The target is an HMA domain-containing protein from Bifidobacteriaceae: MNTATLKLDTLTCPSCMLKIEAAARNVPGVDQDTVHVSFANSKVTFRFDEDLTDAQTVAHAIEKVGYPVLSTRTAAQR

The starting antibody Fv, with heavy (HC) and light (LC) chains each numbered sequentially: VH: EVQLQQSGPELVKPGASVKMSCKASGYNIKYFAIHWNKQSHGKSLEWIGYIFAGKDLRGYNHKFKGKATLTVDKSSSTAYMDVRTLTSEDSAVYYCGREDPPVIDYWGQGTTLTVSS VL: DVLMTQTPLSLPVSLGDQASISCRSSQTPLGRSQNKSFEWYLQKPGQSPKLLIYKVSNRESGVPDRFSGSGSGTDFTLKISRVEAEDLGVYYCFQMLKNTNTFGGGTKLEIK

Here is the predicted structure of the unmutated complex.
């Protein structure tokens, strides 16, 4: 599994965290228990199976629920 | 049928504390932060803070830290605000509001607090 | 601390007039492009505030199209093309900046 970090457009709404988590968790191949949204840093981190999905697929899912993704970074397992 | 029903008016003496309530109905309070605002008579709105039950998070305007305390009881779907060490400057209408990102879309009717000797 | 300055403080009008309300912020709203966190609320006498405009220029559901919002940088404007009696009240600009969320001082729209 790999780790992804998504930088979001600045979050101003605490309630957004739950919508973003749900969008990421709904992507097949995402390890649901590893999805974390930092309100302070406007970042999402998660682990995923690179055979099933990638960071861009998760980024698109998050953008579809209204939260622009400014950048993605993928790292080998940590 | 989203509603925020606030507790009734309060008349209290200086130095006391008051706890006011904001009961949410028509939705699950766990998924939406509740913001609190103060409006002194004839003045603008002033943001106090938020509480987000779903993440056990809260944030305060620095001007209200130590003055206001926000809590929530998820089982009764009720948010609370305690205002301590009351002075006449605390006399105001206090509003709760639901955050449905990116906005505050529903407001309670307000709780009038009068601090008088 | 963020300062939000609304002008004018009082705006007397006749029904049917155009009205324009300005809000100047000491800090650029958070968010990029169409996601700027900047809102307008109307508080009618004896009522709680109601949302009119979000993200600078988007009308909330049920808000008449005579209301329009615009702005960039630190300068924002709410316009009403033809004032009706139901539009009277106090208008507030609002900016979410995490723990420094700030309302403007208000603009009272009232009959001459």
């Amino acid at each position: 599994m790999n780790t992804a970090t998504l930088k979001l457009d600045t979050l101003t709404c605490p309630s957004c965290m739950l919508k973003i988590e749900a969008a990421a968790r709904n992507v097949p191949g995402v390890d649901q228990d590893t999805v974390h949204v930092s309100f302070a840093n406007s970042k999402v981190t998660f682990r995923f199976d690179e055979d099933l999905t990638d960071a861009q697929t998760v980024a698109h899912a998050i953008e579809k629920v209204g939260y622009p993704v400014l950048s993605t970074r993928t790292a080998a397992q940590r | 049928e989203v509603q925020l029903q606030q507790s009734g008016p309060e008349l209290v003496k200086p130095g006391a504390s008051v706890k006011m309530s904001c009961k949410a109905s028509g939705y699950n309070i766990k998924y939406f932060a509740i913001h609190w605002n103060k409006q002194s008579h004839g003045k603008s709105l002033e943001w106090i803070g938020y509480i987000f039950a779903g993440k056990d998070l809260r944030g305060y305007n620095h001007k209200f830290k130590g003055k206001a305390t926000l809590t929530v009881d998820k089982s009764s779907s009720t948010a609370y605000m305690d205002v301590r060490t009351l002075t006449s400057e605390d006399s105001a209408v206090y509003y709760c509001g639901r955050e449905d990102p990116p906005v505050i879309d529903y407001w309670g009717q307000g709780t009038t607090l009068t601090v008088s000797s | 601390d963020v300062l939000m300055t609304q002008t004018p403080l009082s705006l007397p009008v006749s029904l049917g007039d155009q009205a324009s309300i300005s809000c100047r912020s000491s800090q650029t709203p958070l968010g990029r492009s169409q996601n700027k966190s900047f809102e307008w609320y109307l508080q009618k006498p004896g009522q709680s505030p109601k949302l009119l405009i979000y993200k600078v220029s988007n009308r909330e559901s049920g808000v008449p199209d005579r209301f329009s919002g615009s702005g960039s940088g630190t300068d924002f404007t709410l316009k009403i093309s033809r004032v009706e009696a139901e539009d009277l009240g106090v208008y507030y600009c609002f900016q979410m900046l995490k723990n420094t969320n700030t309302f403007g001082g208000g603009t009272k729209l009232e009959i001459k």

All structures and binding outcomes here are computed predictions, with no measurements behind them.

Would a variant with F to Y at HC position 32 and K to S at LC position 98 bind more weakly than the starting parent, or more strongly? More weakly, by prediction. LC 98 trades a hydrogen bond to the backbone of target F39 for one to target L11, while HC 32 still only grazes target S15. HC E99 also loses its backbone hydrogen bond to that serine, which may contribute.

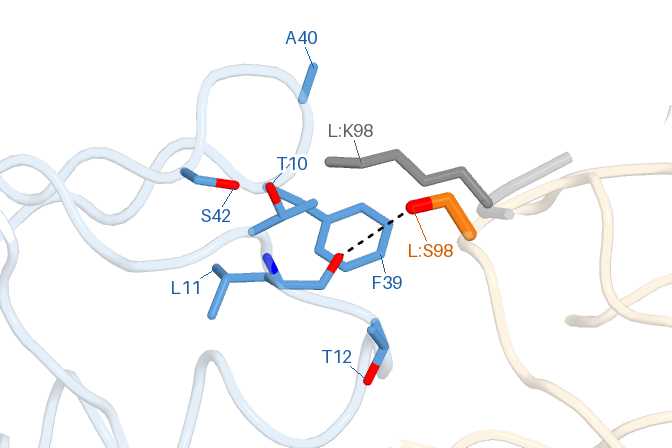
K to S at LC position 98, old side chain gray and new orange, with target T10, L11, T12, F39, A40 and S42 in blue. Here and below, any dashes link polar atoms that lie close in one sampled model; the text follows the consensus of the predictions, so the two can differ.

Should F to P at HC position 52 with L to Y at LC position 30 be considered a downgrade? Yes, a predicted downgrade. In the parent, HC F52 covers target P14, S15 and L18, and LC L30 meets target T10 and T12. The variant cannot be placed reliably on the target, so the lost aromatic ring is only a possible cause.

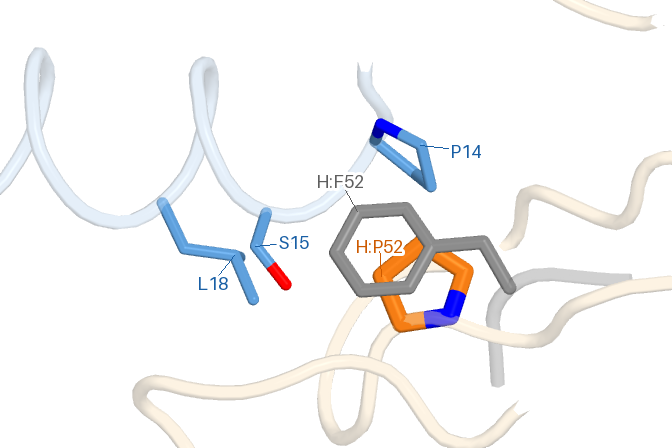
F to P at HC position 52, with target P14, S15 and L18.

Which way does affinity move with G to Y at HC position 54 and G to S at LC position 31? Upward in the model, and this variant becomes the parent. HC Y54 rests against target L18, which glycine hardly reached. LC S31 adds little directly, but nearby LC S33 now hydrogen-bonds to target D9. These gains apparently outweigh losing the LC L30 contacts and the salt bridge from HC D100 to target K19.

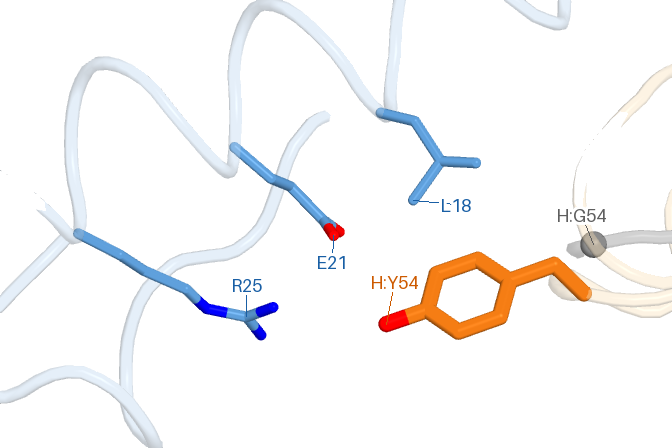
G to Y at HC position 54, with target L18, E21 and R25.

What do Y to W at HC position 50 and K to Y at HC position 55 do to binding? They enhance predicted binding, and both are carried forward. The larger ring of HC W50 keeps target P14 and also reaches target F39. HC Y55 replaces a salt bridge to target E21 with a hydrogen bond, bonds to the backbone of target M17 and adds contact with target L18. Either mutation could help by burying more nonpolar surface.

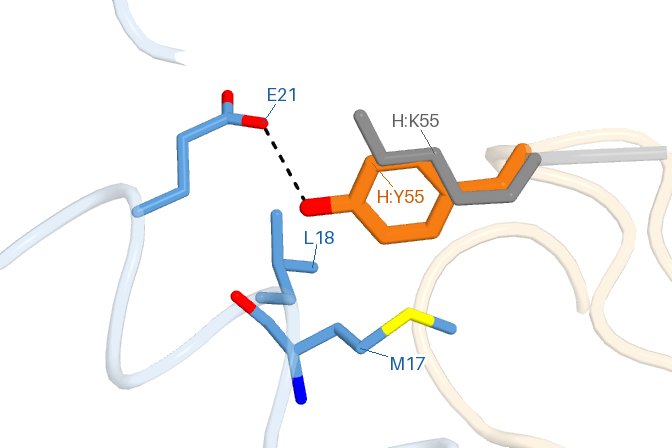
K to Y at HC position 55, with target M17, L18 and E21.

Is N to D at LC position 99 expected to enhance affinity or reduce it? It is expected to do neither, so the parent stays. Neither side chain touches the target consistently, which probably leaves the new charge little to act on.

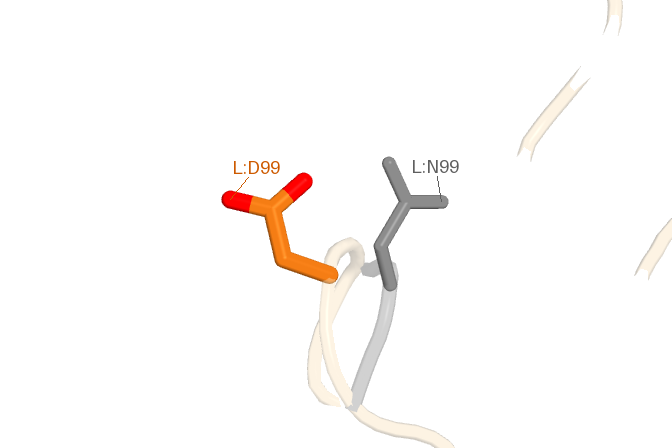
N to D at LC position 99, with no target residue close enough to draw.

True or false: W to Y at HC position 50 with Y to A at HC position 54 would favor binding. False; the pair is predicted to disfavor it and is dropped. HC Y50 no longer reaches target F39, and HC A54 keeps target L18 but cannot hydrogen-bond to target E21. This variant alone cannot separate the two losses.

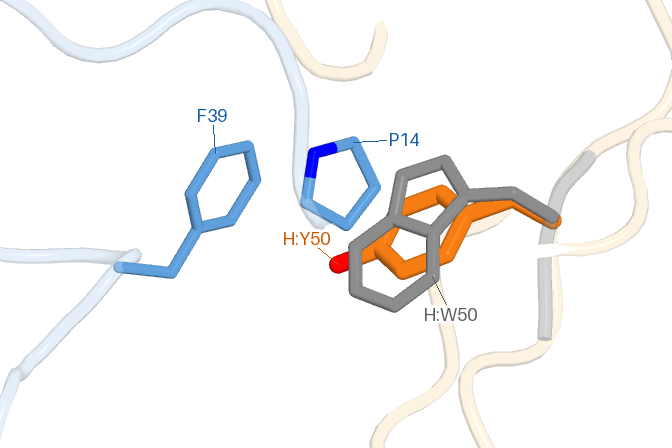
W to Y at HC position 50, with target P14 and F39.

Would Y to A at HC position 54 with Y to K at HC position 55 make binding weaker or stronger? Probably neither; it is modelled as roughly equal, and the parent is retained. HC A54 only brushes target L18, while HC K55 lies against target M17 and restores the salt bridge to target E21. The tyrosines therefore seem dispensable, at least when lysine supplies a partner for that glutamate.

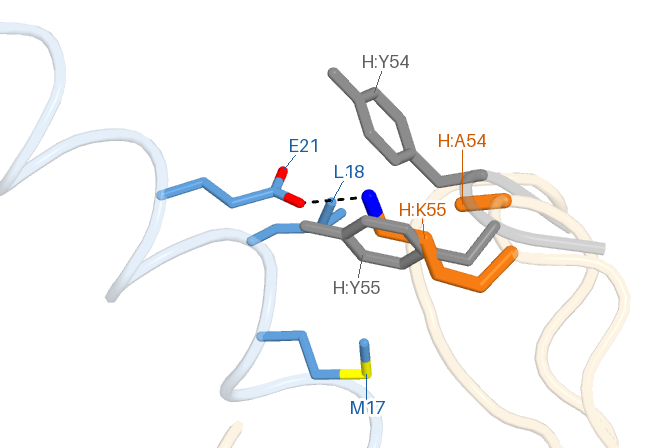
Y to A at HC position 54 and Y to K at HC position 55, with target M17, L18 and E21.

Does W to Y at HC position 50, on its own, count as a downgrade? Yes, a computed downgrade, so tryptophan stays. Tyrosine preserves contact with target P14 but loses target F39. With the mutation isolated, the likely lesson is that the broader indole ring is valuable because it spans both nonpolar residues.

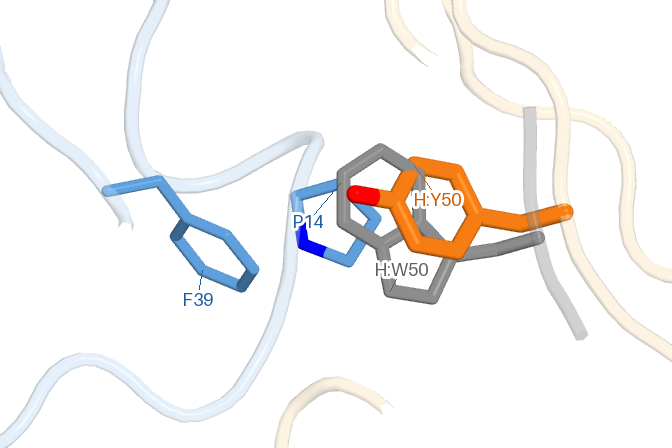
W to Y at HC position 50, beside target P14 and F39.

Where does affinity go with E to A at HC position 99 and S to D at LC position 33? Sharply downward, by prediction, and the variant is discarded. HC E99 hydrogen-bonds to both the side chain and backbone of target S15, which alanine scarcely touches. LC D33 gives up serine's bonds to target D9 and puts an acid near an acid. Both polar anchors are lost together, so their shares of the damage are unknown.

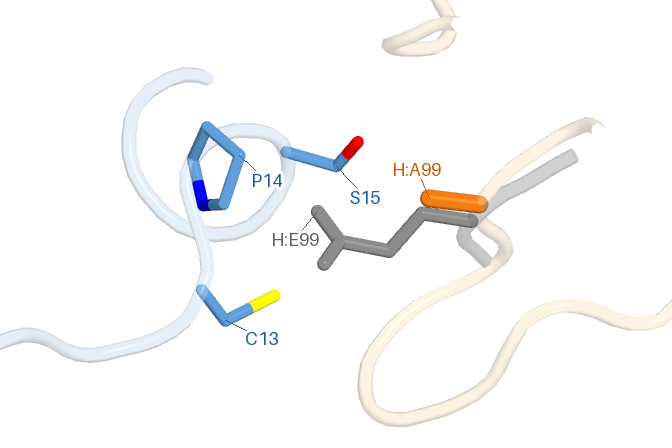
E to A at HC position 99, with target C13, P14 and S15.

How does M to R at LC position 96 affect binding? It enhances modelled binding, giving a new parent. Arginine keeps methionine's contact with target T12 but not target C13. Elsewhere, LC S31 gains a hydrogen bond to target T10, and LC K98 lets go of target F39. The LC loops may settle more favorably, but the contacts do not clearly explain the gain.

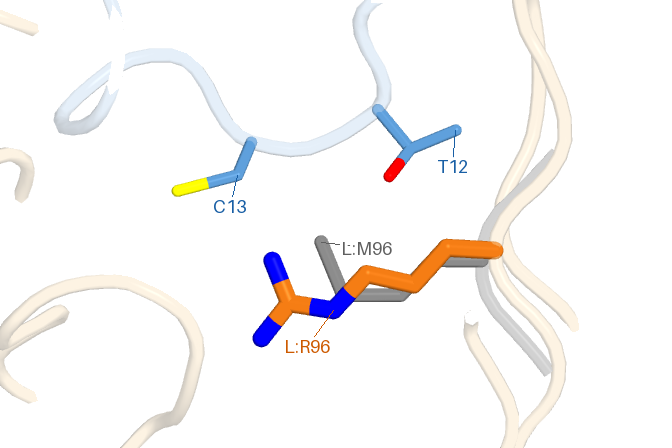
M to R at LC position 96, with target T12 and C13.

Should we expect Y to R at HC position 31 to raise affinity or lower it? Neither is expected, and the mutation is not kept. Both residues lean on target L18, suggesting that arginine's long hydrocarbon stem can stand in for the ring.

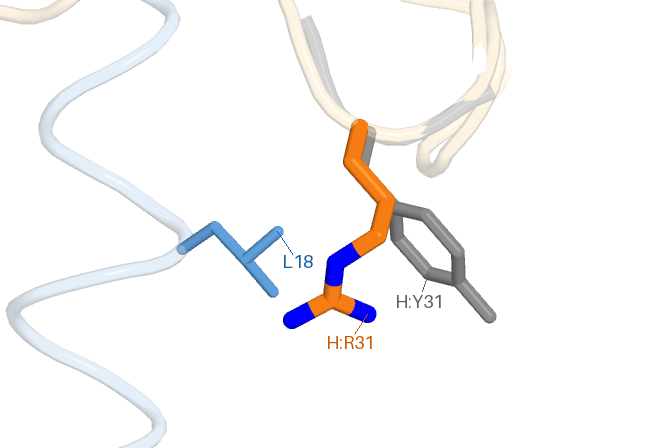
Y to R at HC position 31, with target L18.

True or false: L to V at HC position 57 with P to Y at HC position 101 would favor binding. False; predicted binding weakens, and the parent stands. The shorter HC V57 loses target M17. HC Y101 reaches target Y67 and makes a backbone hydrogen bond to target S15, but HC A33 and HC E99 lose theirs. The bulky ring may unsettle the fit around that serine, though the valine could also be responsible.

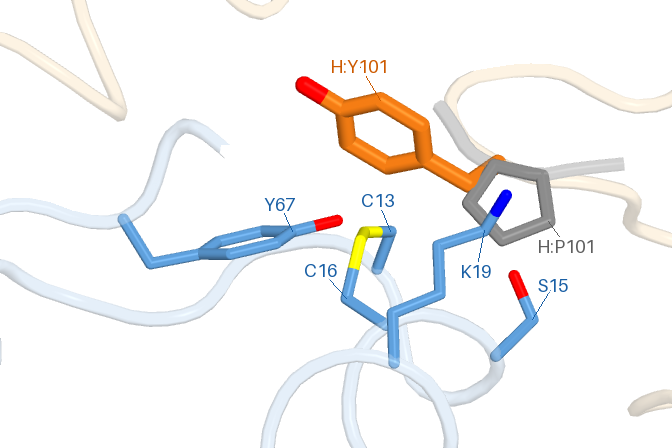
P to Y at HC position 101, with target C13, S15, C16, K19 and Y67.

Would a variant with R to E at LC position 32 bind less tightly than the parent, or more? About equally, the prediction says, so arginine remains. Either residue only skims target D9, probably too loosely for the charge reversal to matter.

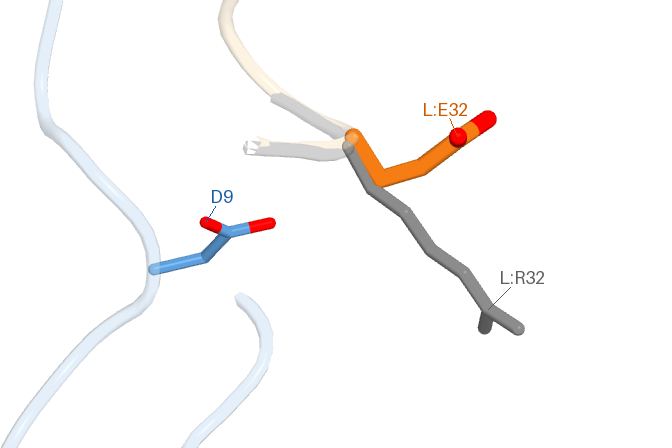
R to E at LC position 32, with target D9.

Is combining Y to R at HC position 31 with N to D at LC position 99 a downgrade? No, it is computed as essentially a lateral move and is not adopted. HC R31 still meets target L18, and LC D99 has no lasting contact. LC K98 gains contacts with target F39 and A40, without evident benefit.

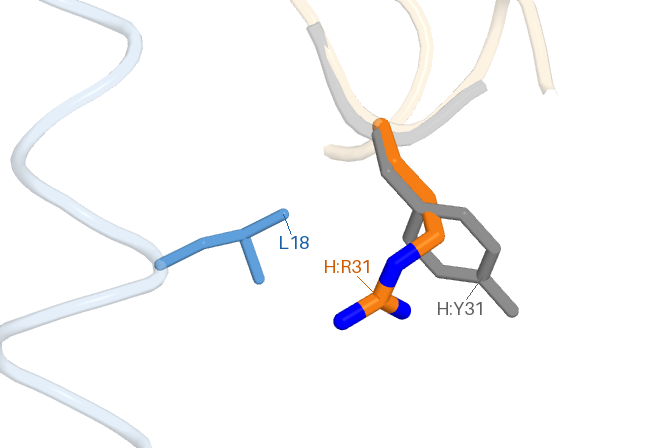
Y to R at HC position 31, beside target L18.

In which direction does affinity move with E to L at HC position 99 and P to I at HC position 101? Far downward in the model, so neither is kept. HC I101 touches the same residues as proline. HC L99 retains its backbone hydrogen bond to target S15, but its nonpolar side chain cannot make glutamate's bonds. That loss is a plausible cause, although bonds from HC Y54 to target E21 and from LC S31 to target T10 also disappear.

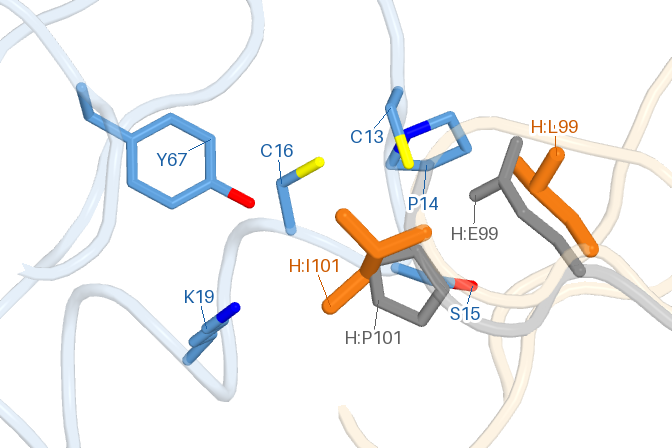
E to L at HC position 99 and P to I at HC position 101, with target C13, P14, S15, C16, K19 and Y67.

What happens to binding with Y to E at HC position 54 and P to F at HC position 101? It is predicted to be severely impaired, and the parent is kept. HC E54 loses target L18 and replaces a hydrogen bond to target E21 with likely charge repulsion. HC F101, like tyrosine there, reaches target Y67 while HC A33 loses its bond to target S15. Either mutation may contribute.

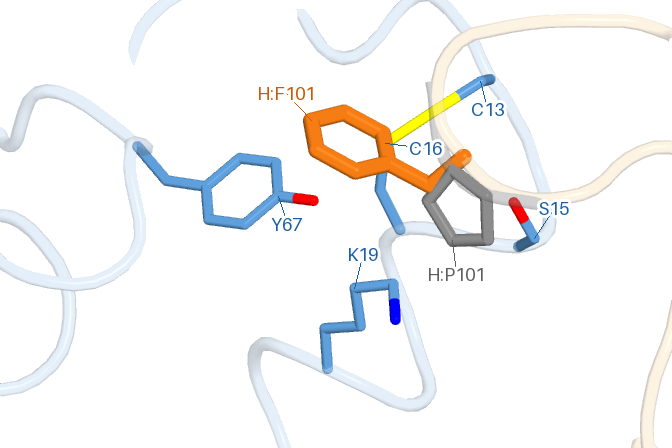
P to F at HC position 101, with target C13, S15, C16, K19 and Y67.

Which design comes out best overall? It is the one carrying HC W50, Y54 and Y55 with LC S31 and R96, which has a confidently modelled interface and is predicted to bind far better than the start.

Its sequence: VH: EVQLQQSGPELVKPGASVKMSCKASGYNIKYFAIHWNKQSHGKSLEWIGWIFAYYDLRGYNHKFKGKATLTVDKSSSTAYMDVRTLTSEDSAVYYCGREDPPVIDYWGQGTTLTVSS VL: DVLMTQTPLSLPVSLGDQASISCRSSQTPLSRSQNKSFEWYLQKPGQSPKLLIYKVSNRESGVPDRFSGSGSGTDFTLKISRVEAEDLGVYYCFQRLKNTNTFGGGTKLEIK

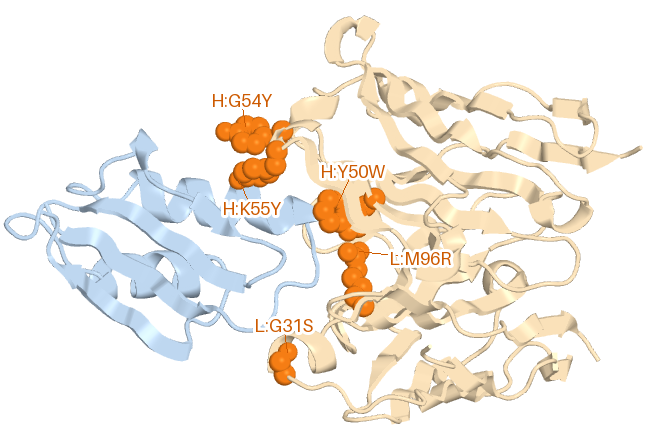
The final complex, target pale blue and binder pale orange, with side chains that differ from the start as orange spheres.

What does this target want from a binder? The predictions favor tryptophan at HC 50, spanning target P14 and F39, and arginine at LC 96, beside target T12; single mutations support both. Paired mutations point to glutamate at HC 99 to hydrogen-bond with target S15, compact proline at HC 101, and serines at LC 31 and 33 facing target D9 and T10. They also suggest keeping nonpolar HC F52 and L57 against the target helix bearing M17 and L18.

There is latitude at HC 31, LC 32 and LC 99, and alanine with lysine can replace the tyrosines at HC 54 and 55. The predictions argue against nonpolar residues at HC 99, bulkier ones at HC 101, and acids at HC 54 or LC 33, where they face the target's own acids, although each of these appears only alongside another mutation.